# Side-chain swaps in a nanobody against a putative pre-16S rRNA nuclease

The starting design was a nanobody (VHH) of 113 residues, set against a putative pre-16S rRNA nuclease from a Planctomycetota bacterium. All structures and binding outcomes were computed, and none was tested by experiment.

Target sequence: MKGRVLAVDYGGRRTGLAVSDPLRIVASPLPPIDSRSLEETVAAVAAVVREREVRVVVVGMPYLPSGLEGEQCARVRLFLSSLREALPEGVAVESLDERFTTREAERLLRPTGRRRRELKEHIDSTAAVVLLRDYLGSGGVD

Starting binder, numbered sequentially rather than by an antibody scheme: QVQLQESGGGLVQAGGSLRLSCAASGNSISGLDMGWYRQAPGKEREFVAAISRSGTTVYADSVKGRFTISRDNAKNTVYLQMNSLKPEDTAVYYCASLDGSYWGQGTQVTVSS

The predicted pose of the binder on its target:
């Protein structure tokens, strides 16, 4: 049995979120988390996991174009560590390389008509949608 | 304000070990998340290891299992123990606070084959 996947784009001004349906076919944005601390962000993500019965949380890893771990990877790795401690044992926490999602995110940020209005309402979660789609397309290799 | 000074770098053969120290002065770093970063010639500065104010440690995949970060708040110092060194670990190593506010001047580590 599958189950929902939650994608988290951590490290910016806000934390972007996207969630799948239980069959992992559709990726939908959620309102971003407007938080001031690591602890508050972890708690908010954990609440979404419980509320939506999420089975897998995937977090983007901001590698540099060269493939090196840039300065921002430190904070993401601390977030991953804290999130694993906060989530129940049955919820997997995985990371995914963000380098391959940047071009797709730029394409999604140039929408027309109705889609533009929808993305504007959850603009800080657009990267999380792209991350989630990449994860779902790869078959959740982790 | 905090000033950071790294020490312990040098030349070592592949497979060897070094211990870097990052001594802080001015104010206590006990409330800061701290990290080590490195930069090889012609490359971007990259994350190596971090330790939170509560002692949680995280590592870049390239060093996991070989490097150990630690802190001694009584001495206002952060350490990086580097074992099983490889030529690709050659770089200037920087100590820094994770919020970007404080950076050391760097210490050279050179690993020869």
């Amino acid at each position: 049995m599958k189950g929902r996947v939650l994608a988290v784009d951590y490290g910016g001004r806000r934390t972007g979120l996207a969630v799948s349906d239980p069959l992992r076919i559709v990726a939908s944005p959620l309102p971003p988390i407007d938080s001031r601390s690591l602890e508050e962000t972890v708690a908010a993500v954990a609440a979404v996991v419980r509320e939506r019965e999420v089975r897998v949380v995937v977090v983007g890893m901001p590698y540099l174009p060269s493939g090196l771990e840039g300065e921002q990877c430190a904070r993401v790795r601390l977030f991953l560590s804290s999130l694993r401690e906060a989530l129940p044992e049955g919820v997997a926490v995985e990371s995914l390389d963000e380098r391959f999602t940047t071009r797709e995110a730029e394409r999604l940020l140039r929408p027309t008509g109705r889609r533009r209005r929808e993305l504007k309402e959850h603009i800080d979660s657009t990267a999380a949608v792209v991350l989630l789609r990449d994860y779902l397309g790869s078959g959740g290799v982790d | 304000q905090v000033q950071l000074q790294e020490s312990g770098g040098g030349l070592v053969q592949a497979g060897g070990s070094l211990r870097l120290s990052c001594a802080a002065s001015g104010n206590s770093i006990s409330g800061l998340d701290m990290g080590w970063y490195r930069q090889a010639p012609g490359k971007e500065r990259e994350f190596v290891a971090a330790i939170s104010r509560s002692g949680t440690t995280v590592y870049a995949d390239s060093v996991k299992g070989r490097f150990t970060i630690s802190r001694d708040n009584a001495k206002n110092t952060v350490y990086l123990q580097m074992n099983s060194l490889k030529p690709e670990d050659t770089a200037v190593y920087y100590c820094a606070s994770l919020d970007g506010s404080y950076w050391g001047q760097g210490t050279q580590v050179t690993v020869s084959s």

The binder lay across a target loop and the helix that follows it, making much of the contact through its framework. Binder E44 rested against target L64 and hydrogen-bonded to S66, while binder E46 met target L68. Binder F47 shared a backbone hydrogen bond with target E69 and packed against E69, A74 and R77. Binder Y37, R45 and W103 gathered around target E71, with R45 forming a salt bridge. Another bridge joined binder D61 to target R77.

From CDR2, binder S52, T56 and V58 leaned on target L78. Binder V58 also touched target R77, to which binder Y59 made a backbone hydrogen bond. From CDR3, binder L98 covered target A74.

Each step applied swaps to the best binder so far, called the reference, and was judged against it.

## Step 1: R53G/S54V/S101K

R53G/S54V/S101K was expected to lower affinity sharply. None of the replaced residues had held a steady contact with the target, yet the variant could not be placed reliably. The contacts do not explain the loss.

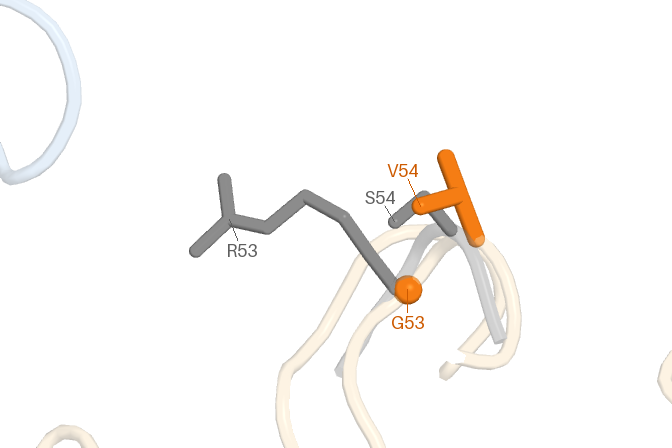
Binder swaps S54V and R53G on the reference pose, with old side chains gray and new ones orange; target residues, blue in other close-ups, are too distant to appear. These views use one predicted model apiece and draw its polar contacts as dashes; the text goes by what most predictions agree on, which may be fewer bonds.

## Step 2: Y59L

For Y59L, the predicted outcome was a large loss of affinity. Binder Y59 had made a backbone hydrogen bond to target R77, and the variant had no dependable pose. Leucine offers the same backbone groups, so the tyrosine ring may have mattered by supporting this stretch of the binder.

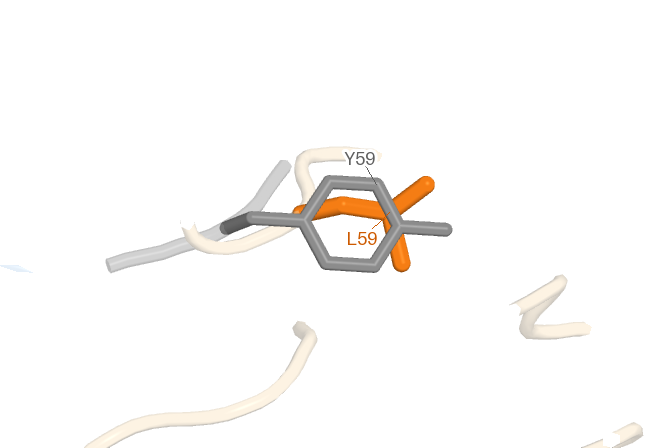
Binder swap Y59L, with no target residue near enough to be drawn.

## Step 3: A50S/V58L/L98V

Between A50S/V58L/L98V and the reference, the predicted advantage went to the reference by a wide margin. Binder V58 had rested on target R77 and L78, while target A74 was covered by binder L98 and grazed by binder A50. No reliable pose emerged. Altered shape or polarity along the helix may have spoiled the fit, but no single swap could be blamed.

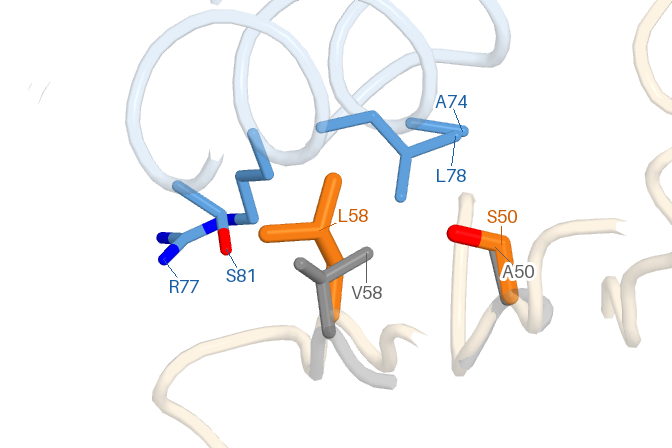
Binder swaps V58L and A50S on the reference pose, with target A74, R77, L78 and S81.

## Step 4: Y59G/L98F

With Y59G/L98F included, the binder was predicted to fall far short of the reference. The old residues had contacted target R77 and A74, respectively, and the variant's placement was uncertain. Since replacing binder Y59 alone had already been costly, the phenylalanine need not have been responsible.

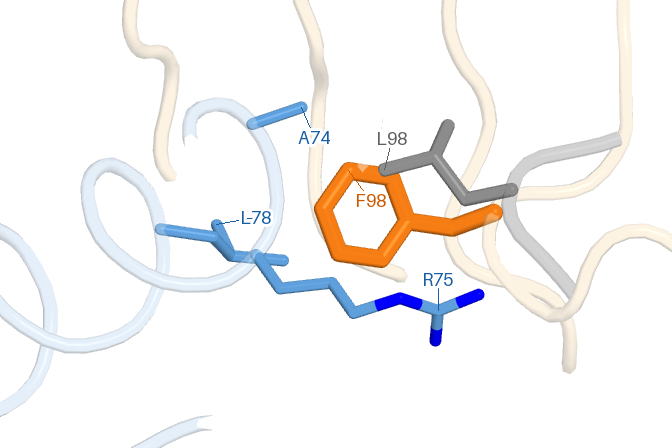
Binder swap L98F, with target A74, R75 and L78.

## Step 5: I51F/S52G

In the I51F/S52G variant, modeled binding was stronger than in the reference. Binder position 51 had no steady target contact before or after, and position 52 went from packing against target L78 to merely brushing it. These contacts offer no clear explanation. Glycine may have relieved crowding beside the leucine, or phenylalanine may have steadied CDR2 from within. Both swaps were carried forward.

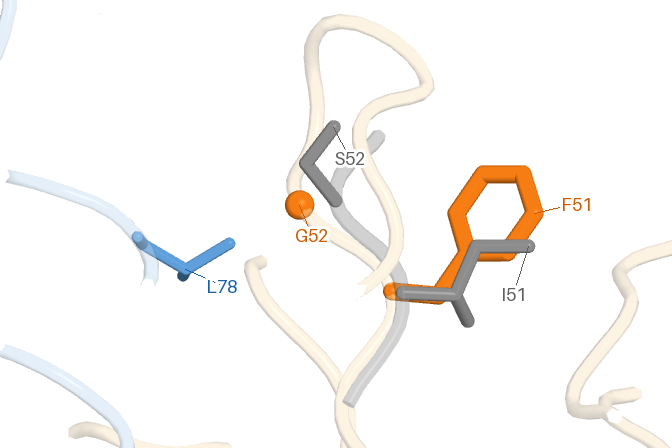
Binder swaps S52G and I51F, with target L78.

## Step 6: L98V

L98V was classed as affinity-enhancing in the prediction. Binder L98 had by now been lying against target A74 and R75, and valine kept both while adding L78. Elsewhere, binder Y59 recovered its backbone hydrogen bond to target R77, and binder T56 came away from target L78.

The shorter, beta-branched side chain probably sat more snugly against the helix. The same swap had been part of the unfavorable step 3, on an earlier background, which shows how little a combined result can say about one member. V98 joined the reference.

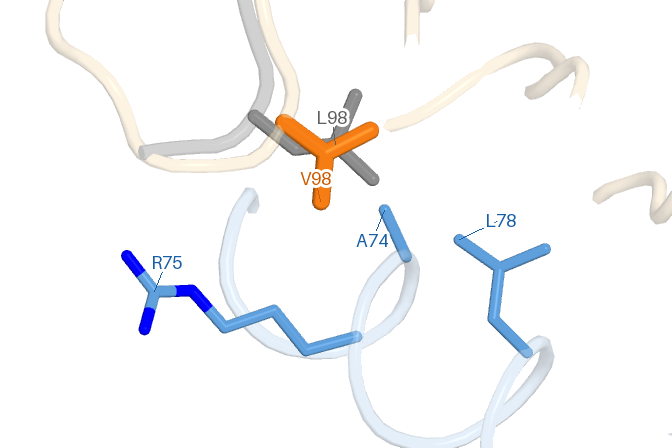
Binder swap L98V, with target A74, R75 and L78.

## Step 7: S54R/V58A/G100K

S54R/V58A/G100K was expected to raise affinity. Binder S54 had lacked a steady partner, whereas arginine reached target E39 and formed a salt bridge. Binder G100 had only skimmed target R75, whereas lysine lay against target E71. Binder A58 kept the valine's contacts with target R77 and L78.

The surroundings adjusted as well. Binder A50 settled on target L78, and binder T56 met target S81 and hydrogen-bonded to E85. In exchange, binder F47 stopped packing against target E69, binder V98 left target L78, and binder Y59 lost its bond to target R77.

Positive side chains plausibly suited the two glutamates, and the smaller alanine may have let CDR2 approach the helix, although their shares could not be separated. All three swaps entered the reference.

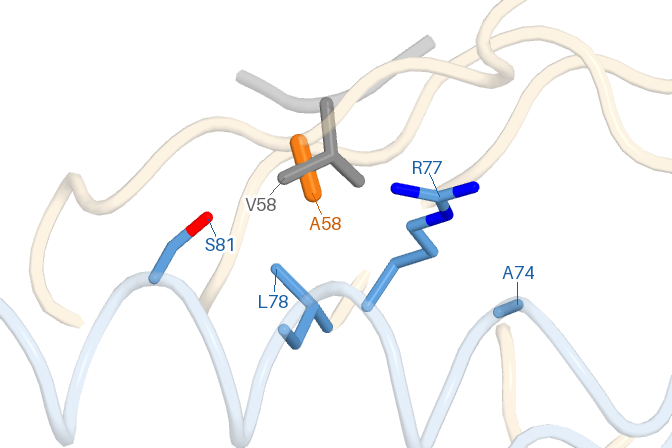
Binder swap V58A, with target A74, R77, L78 and S81.

## Step 8: A50M/A58T

The predicted outcome of A50M/A58T was a steep loss of affinity. Both binder alanines had touched target L78, with A58 also meeting target R77. The variant found no convincing pose, suggesting that at least one site could not accommodate the longer methionine or the polar threonine.

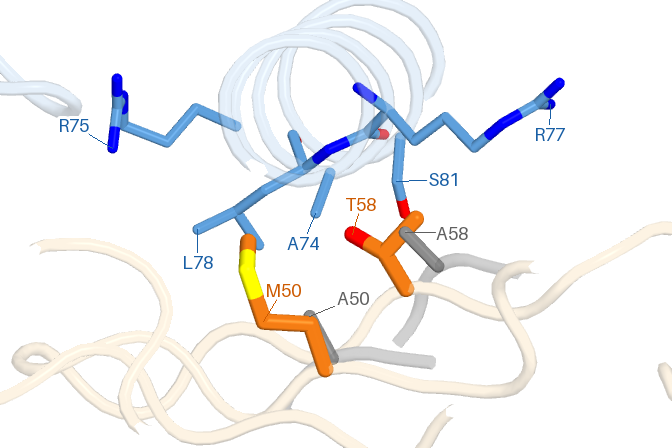
Binder swaps A58T and A50M, with target A74, R75, R77, L78 and S81.

## Step 9: G52Y/Y59F/V98T

Against G52Y/Y59F/V98T, the reference held a large advantage in predicted binding. Binder V98 had sat on target A74 and R75, with binder G52 and Y59 just reaching target L78 and R77. The variant bound in a different pose, where binder Y52 met target M1 and L23, binder T98 met target L23, and binder F59 had no steady partner. The new residues may have fitted the original site too poorly to hold it.

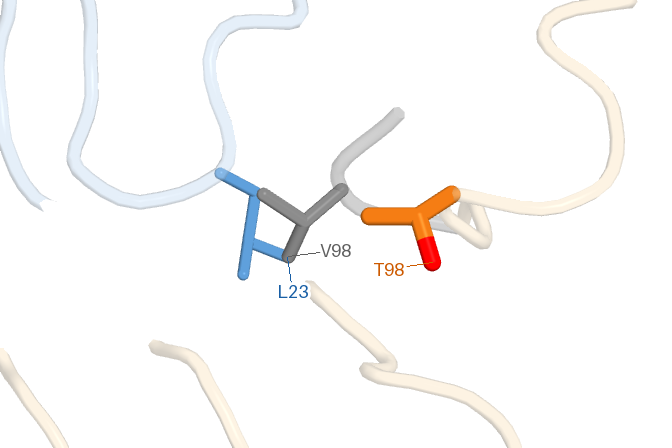
Binder swap V98T, with target L23 and the reference overlaid on the variant.

## Step 10: T56Y/V98L

Carrying T56Y/V98L, the binder was expected to trail the reference badly. Binder Y56 lay against target S82 and E85 but lacked the threonine's hydrogen bond to E85. Binder L98 kept target A74, added L78, and exchanged packing on R75 for a backbone hydrogen bond. The lost bond to the glutamate and the reversal of step 6 were both plausible costs.

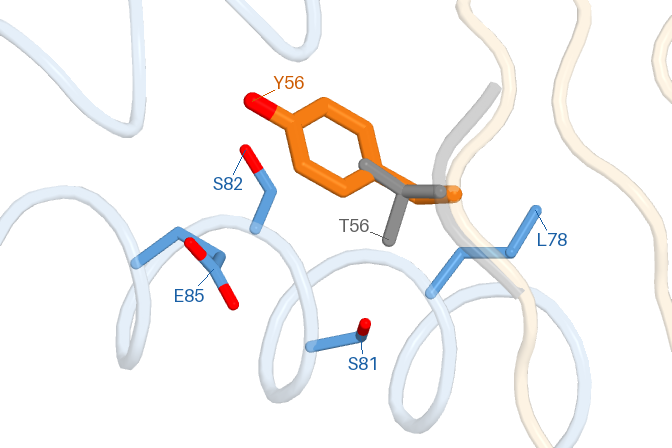
Binder swap T56Y, with target L78, S81, S82 and E85.

## Step 11: A50L/G52L

In the A50L/G52L variant, computed binding was much weaker than in the reference. Binder A50 had pressed on target L78 and binder G52 had grazed it. With two leucines there was no trustworthy pose, probably because the target's own leucine already occupied the space.

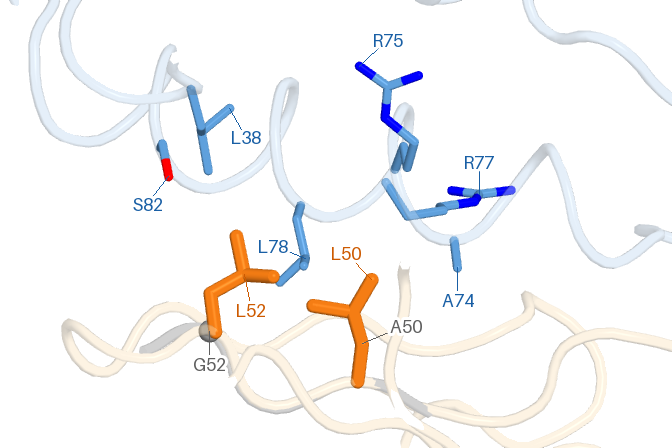
Binder swaps A50L and G52L on the reference pose, with target residues including L38, A74 and L78.

## Step 12: G52A

G52A was computed to be roughly affinity-neutral. Alanine turned a glancing contact with target L78 into packing, and binder T56 gained a hydrogen bond to target S82. There was apparently room for a methyl group, but the added contacts brought no clear benefit. The reference kept glycine.

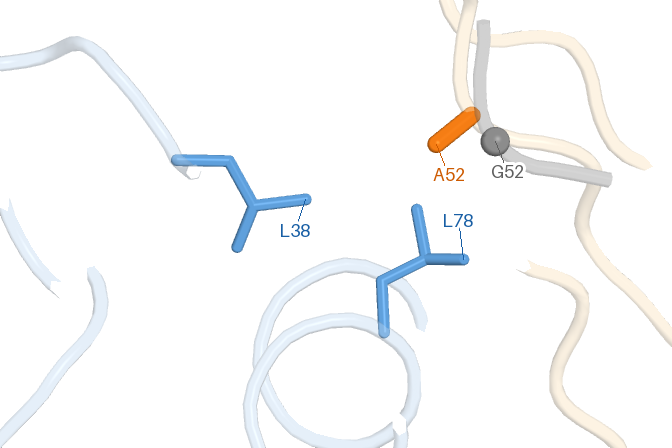
Binder swap G52A, with target L38 and L78.

## Step 13: A50W/F51N/R54S

A50W/F51N/R54S was expected to reduce affinity greatly. Binder A50 and, faintly, F51 had touched target L78, while binder R54 had paired with target E39. The variant could not be positioned with confidence. Crowding by tryptophan, loss of the phenylalanine ring and removal of the salt bridge could each have contributed.

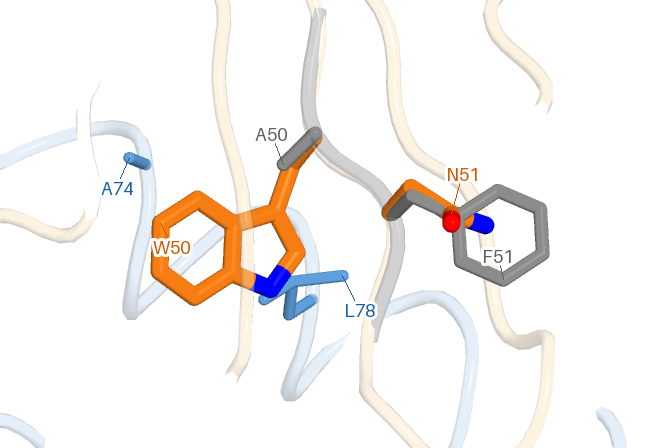
Binder swaps A50W and F51N on the reference pose, with target A74 and L78.

## Step 14: R53K/Y59W/V98T

For R53K/Y59W/V98T, the prediction was a loss of affinity. The pose changed: binder position 53 lost its faint contact with target E39, binder position 59 brushed target R4 instead of R77, and binder position 98 left target A74 and R75 for L23. Step 9 had also moved the binder while combining V98T with a replacement of Y59, so either change could have driven the shift.

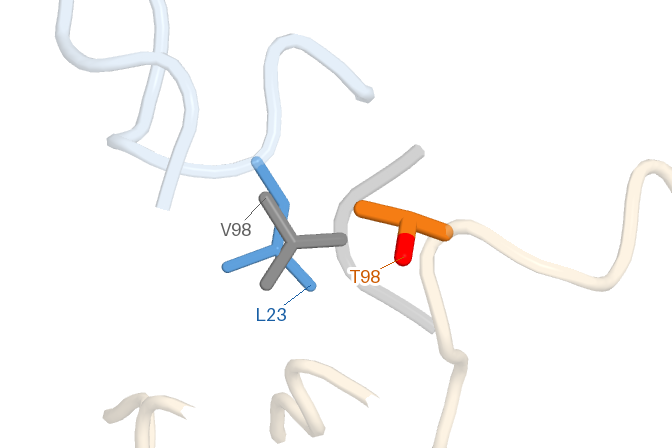
Binder swap V98T beside target L23, with the reference superposed on the variant.

## Step 15: R53Y/V98F

Comparing R53Y/V98F with the reference, the prediction strongly favored the reference. Binder position 53 stayed in marginal contact with target E39. Binder F98 kept target A74 and R75, adding L78 and a backbone hydrogen bond to R75. However, binder Y37 left target A74, binder R45 lost its salt bridge to target E71, and binder T56 lost its bond to target E85. The ring may have gained local contact by displacing the wider interface.

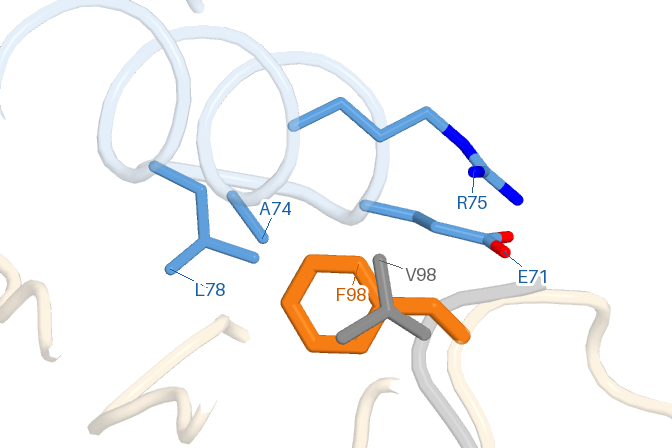
Binder swap V98F, with target E71, A74, R75 and L78.

## Step 16: G52L/T56S/T57F

With G52L/T56S/T57F present, the binder was predicted to perform far below the reference. Binder G52 had skimmed target L78, binder T56 had engaged target S81 and E85, and binder T57 had made a backbone hydrogen bond to target S81. No credible pose remained. Bulk at binder position 52 was a suspect shared with steps 9 and 11, though the threonine swaps may also have mattered.

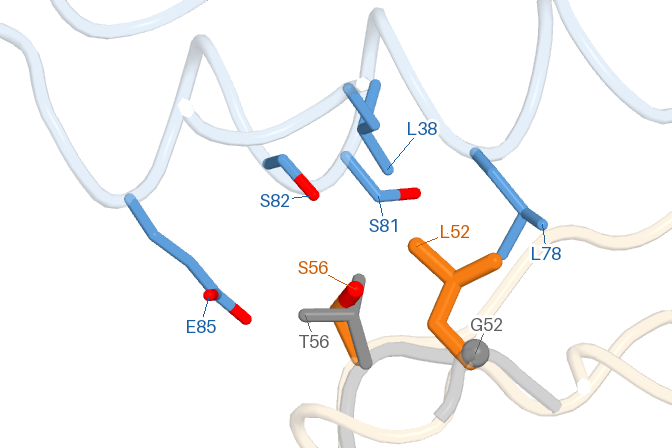
Binder swaps T56S and G52L on the reference pose, with target L38, L78, S81, S82 and E85.

## Step 17: T56F/V98F

In the T56F/V98F variant, the modeled association was far weaker than in the reference. Binder F56 rested on target S82 and E85, without a hydroxyl to bond to the glutamate. Binder F98 retained target A74 but not R75. Binder F47 regained packing against target E69, while binder W103 lost target E71. As in step 10, enlarging both positions seemed to disturb a close fit.

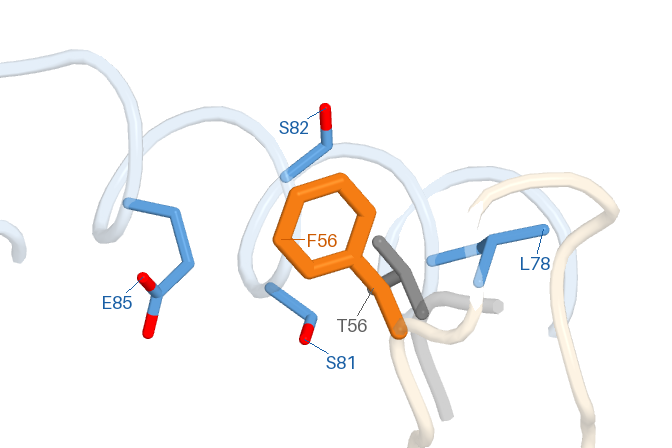
Binder swap T56F, with target L78, S81, S82 and E85.

## Step 18: G52F/R54G/K100G

G52F/R54G/K100G was predicted to be strongly affinity-reducing. It removed the positive side chains that had met target E39 and E71 and put a ring where glycine had grazed target L78. The variant had no reliable placement, and lost attraction could not be distinguished from crowding.

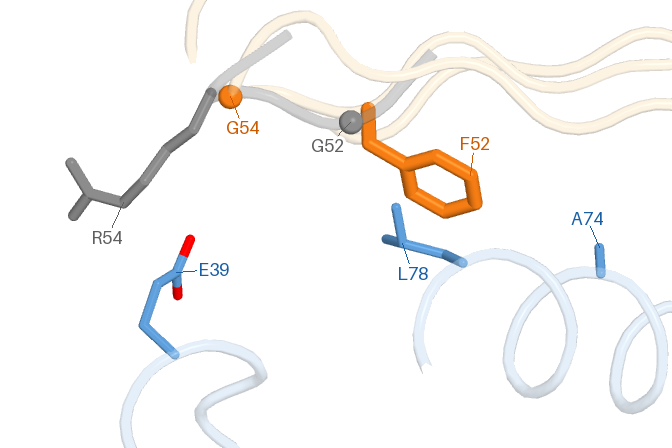
Binder swaps G52F and R54G, with target E39, A74 and L78.

## The resulting design

The best design was the reference established in step 7. It carried I51F/S52G/S54R/V58A/L98V/G100K and was predicted to bind far better than the start.

Final binder: QVQLQESGGGLVQAGGSLRLSCAASGNSISGLDMGWYRQAPGKEREFVAAFGRRGTTAYADSVKGRFTISRDNAKNTVYLQMNSLKPEDTAVYYCASVDKSYWGQGTQVTVSS

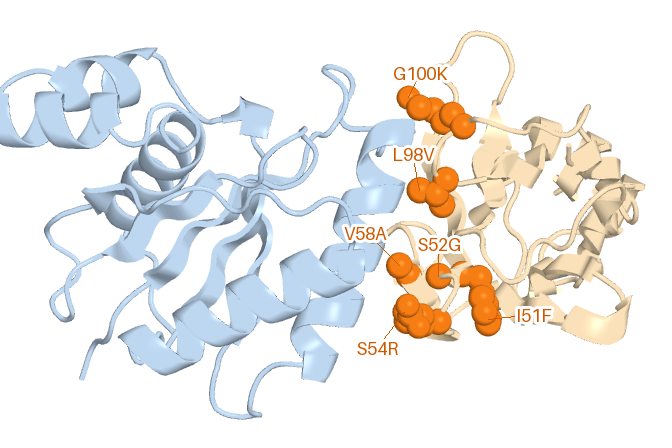
The whole final complex, with the target pale blue, the binder pale orange and side chains that differ from the start as orange spheres.

## What this target wants from a binder

The predictions favored a binder whose framework held the target from L64 to R77. Binder Y37, E44, E46, F47 and W103 supplied packing, and binder R45 and D61 formed salt bridges to target E71 and R77. These positions were never varied, so their importance was inferred from contacts alone.

Along target A74 to L78, the favored binder side chains were compact: alanine at 50 and 58, glycine or alanine at 52, and valine at 98. Around that patch, the preferred design was polar, with binder R54 at target E39, binder K100 at target E71, and binder T56 and T57 bonding to target E85 and S81. It also kept binder F51 and Y59, possibly as structural support.

The predictions argued against replacing binder Y59 or A50, placing large residues at 52, putting aromatic rings at 56 or 98, using leucine or threonine at 58 or 98, and removing the charges at 54 and 100. Only Y59L, L98V and G52A were examined alone, so the other preferences rest on combined swaps. Overall, the models favored small residues against the helix and complementary polar ones around it, even where a larger side chain offered more local contact.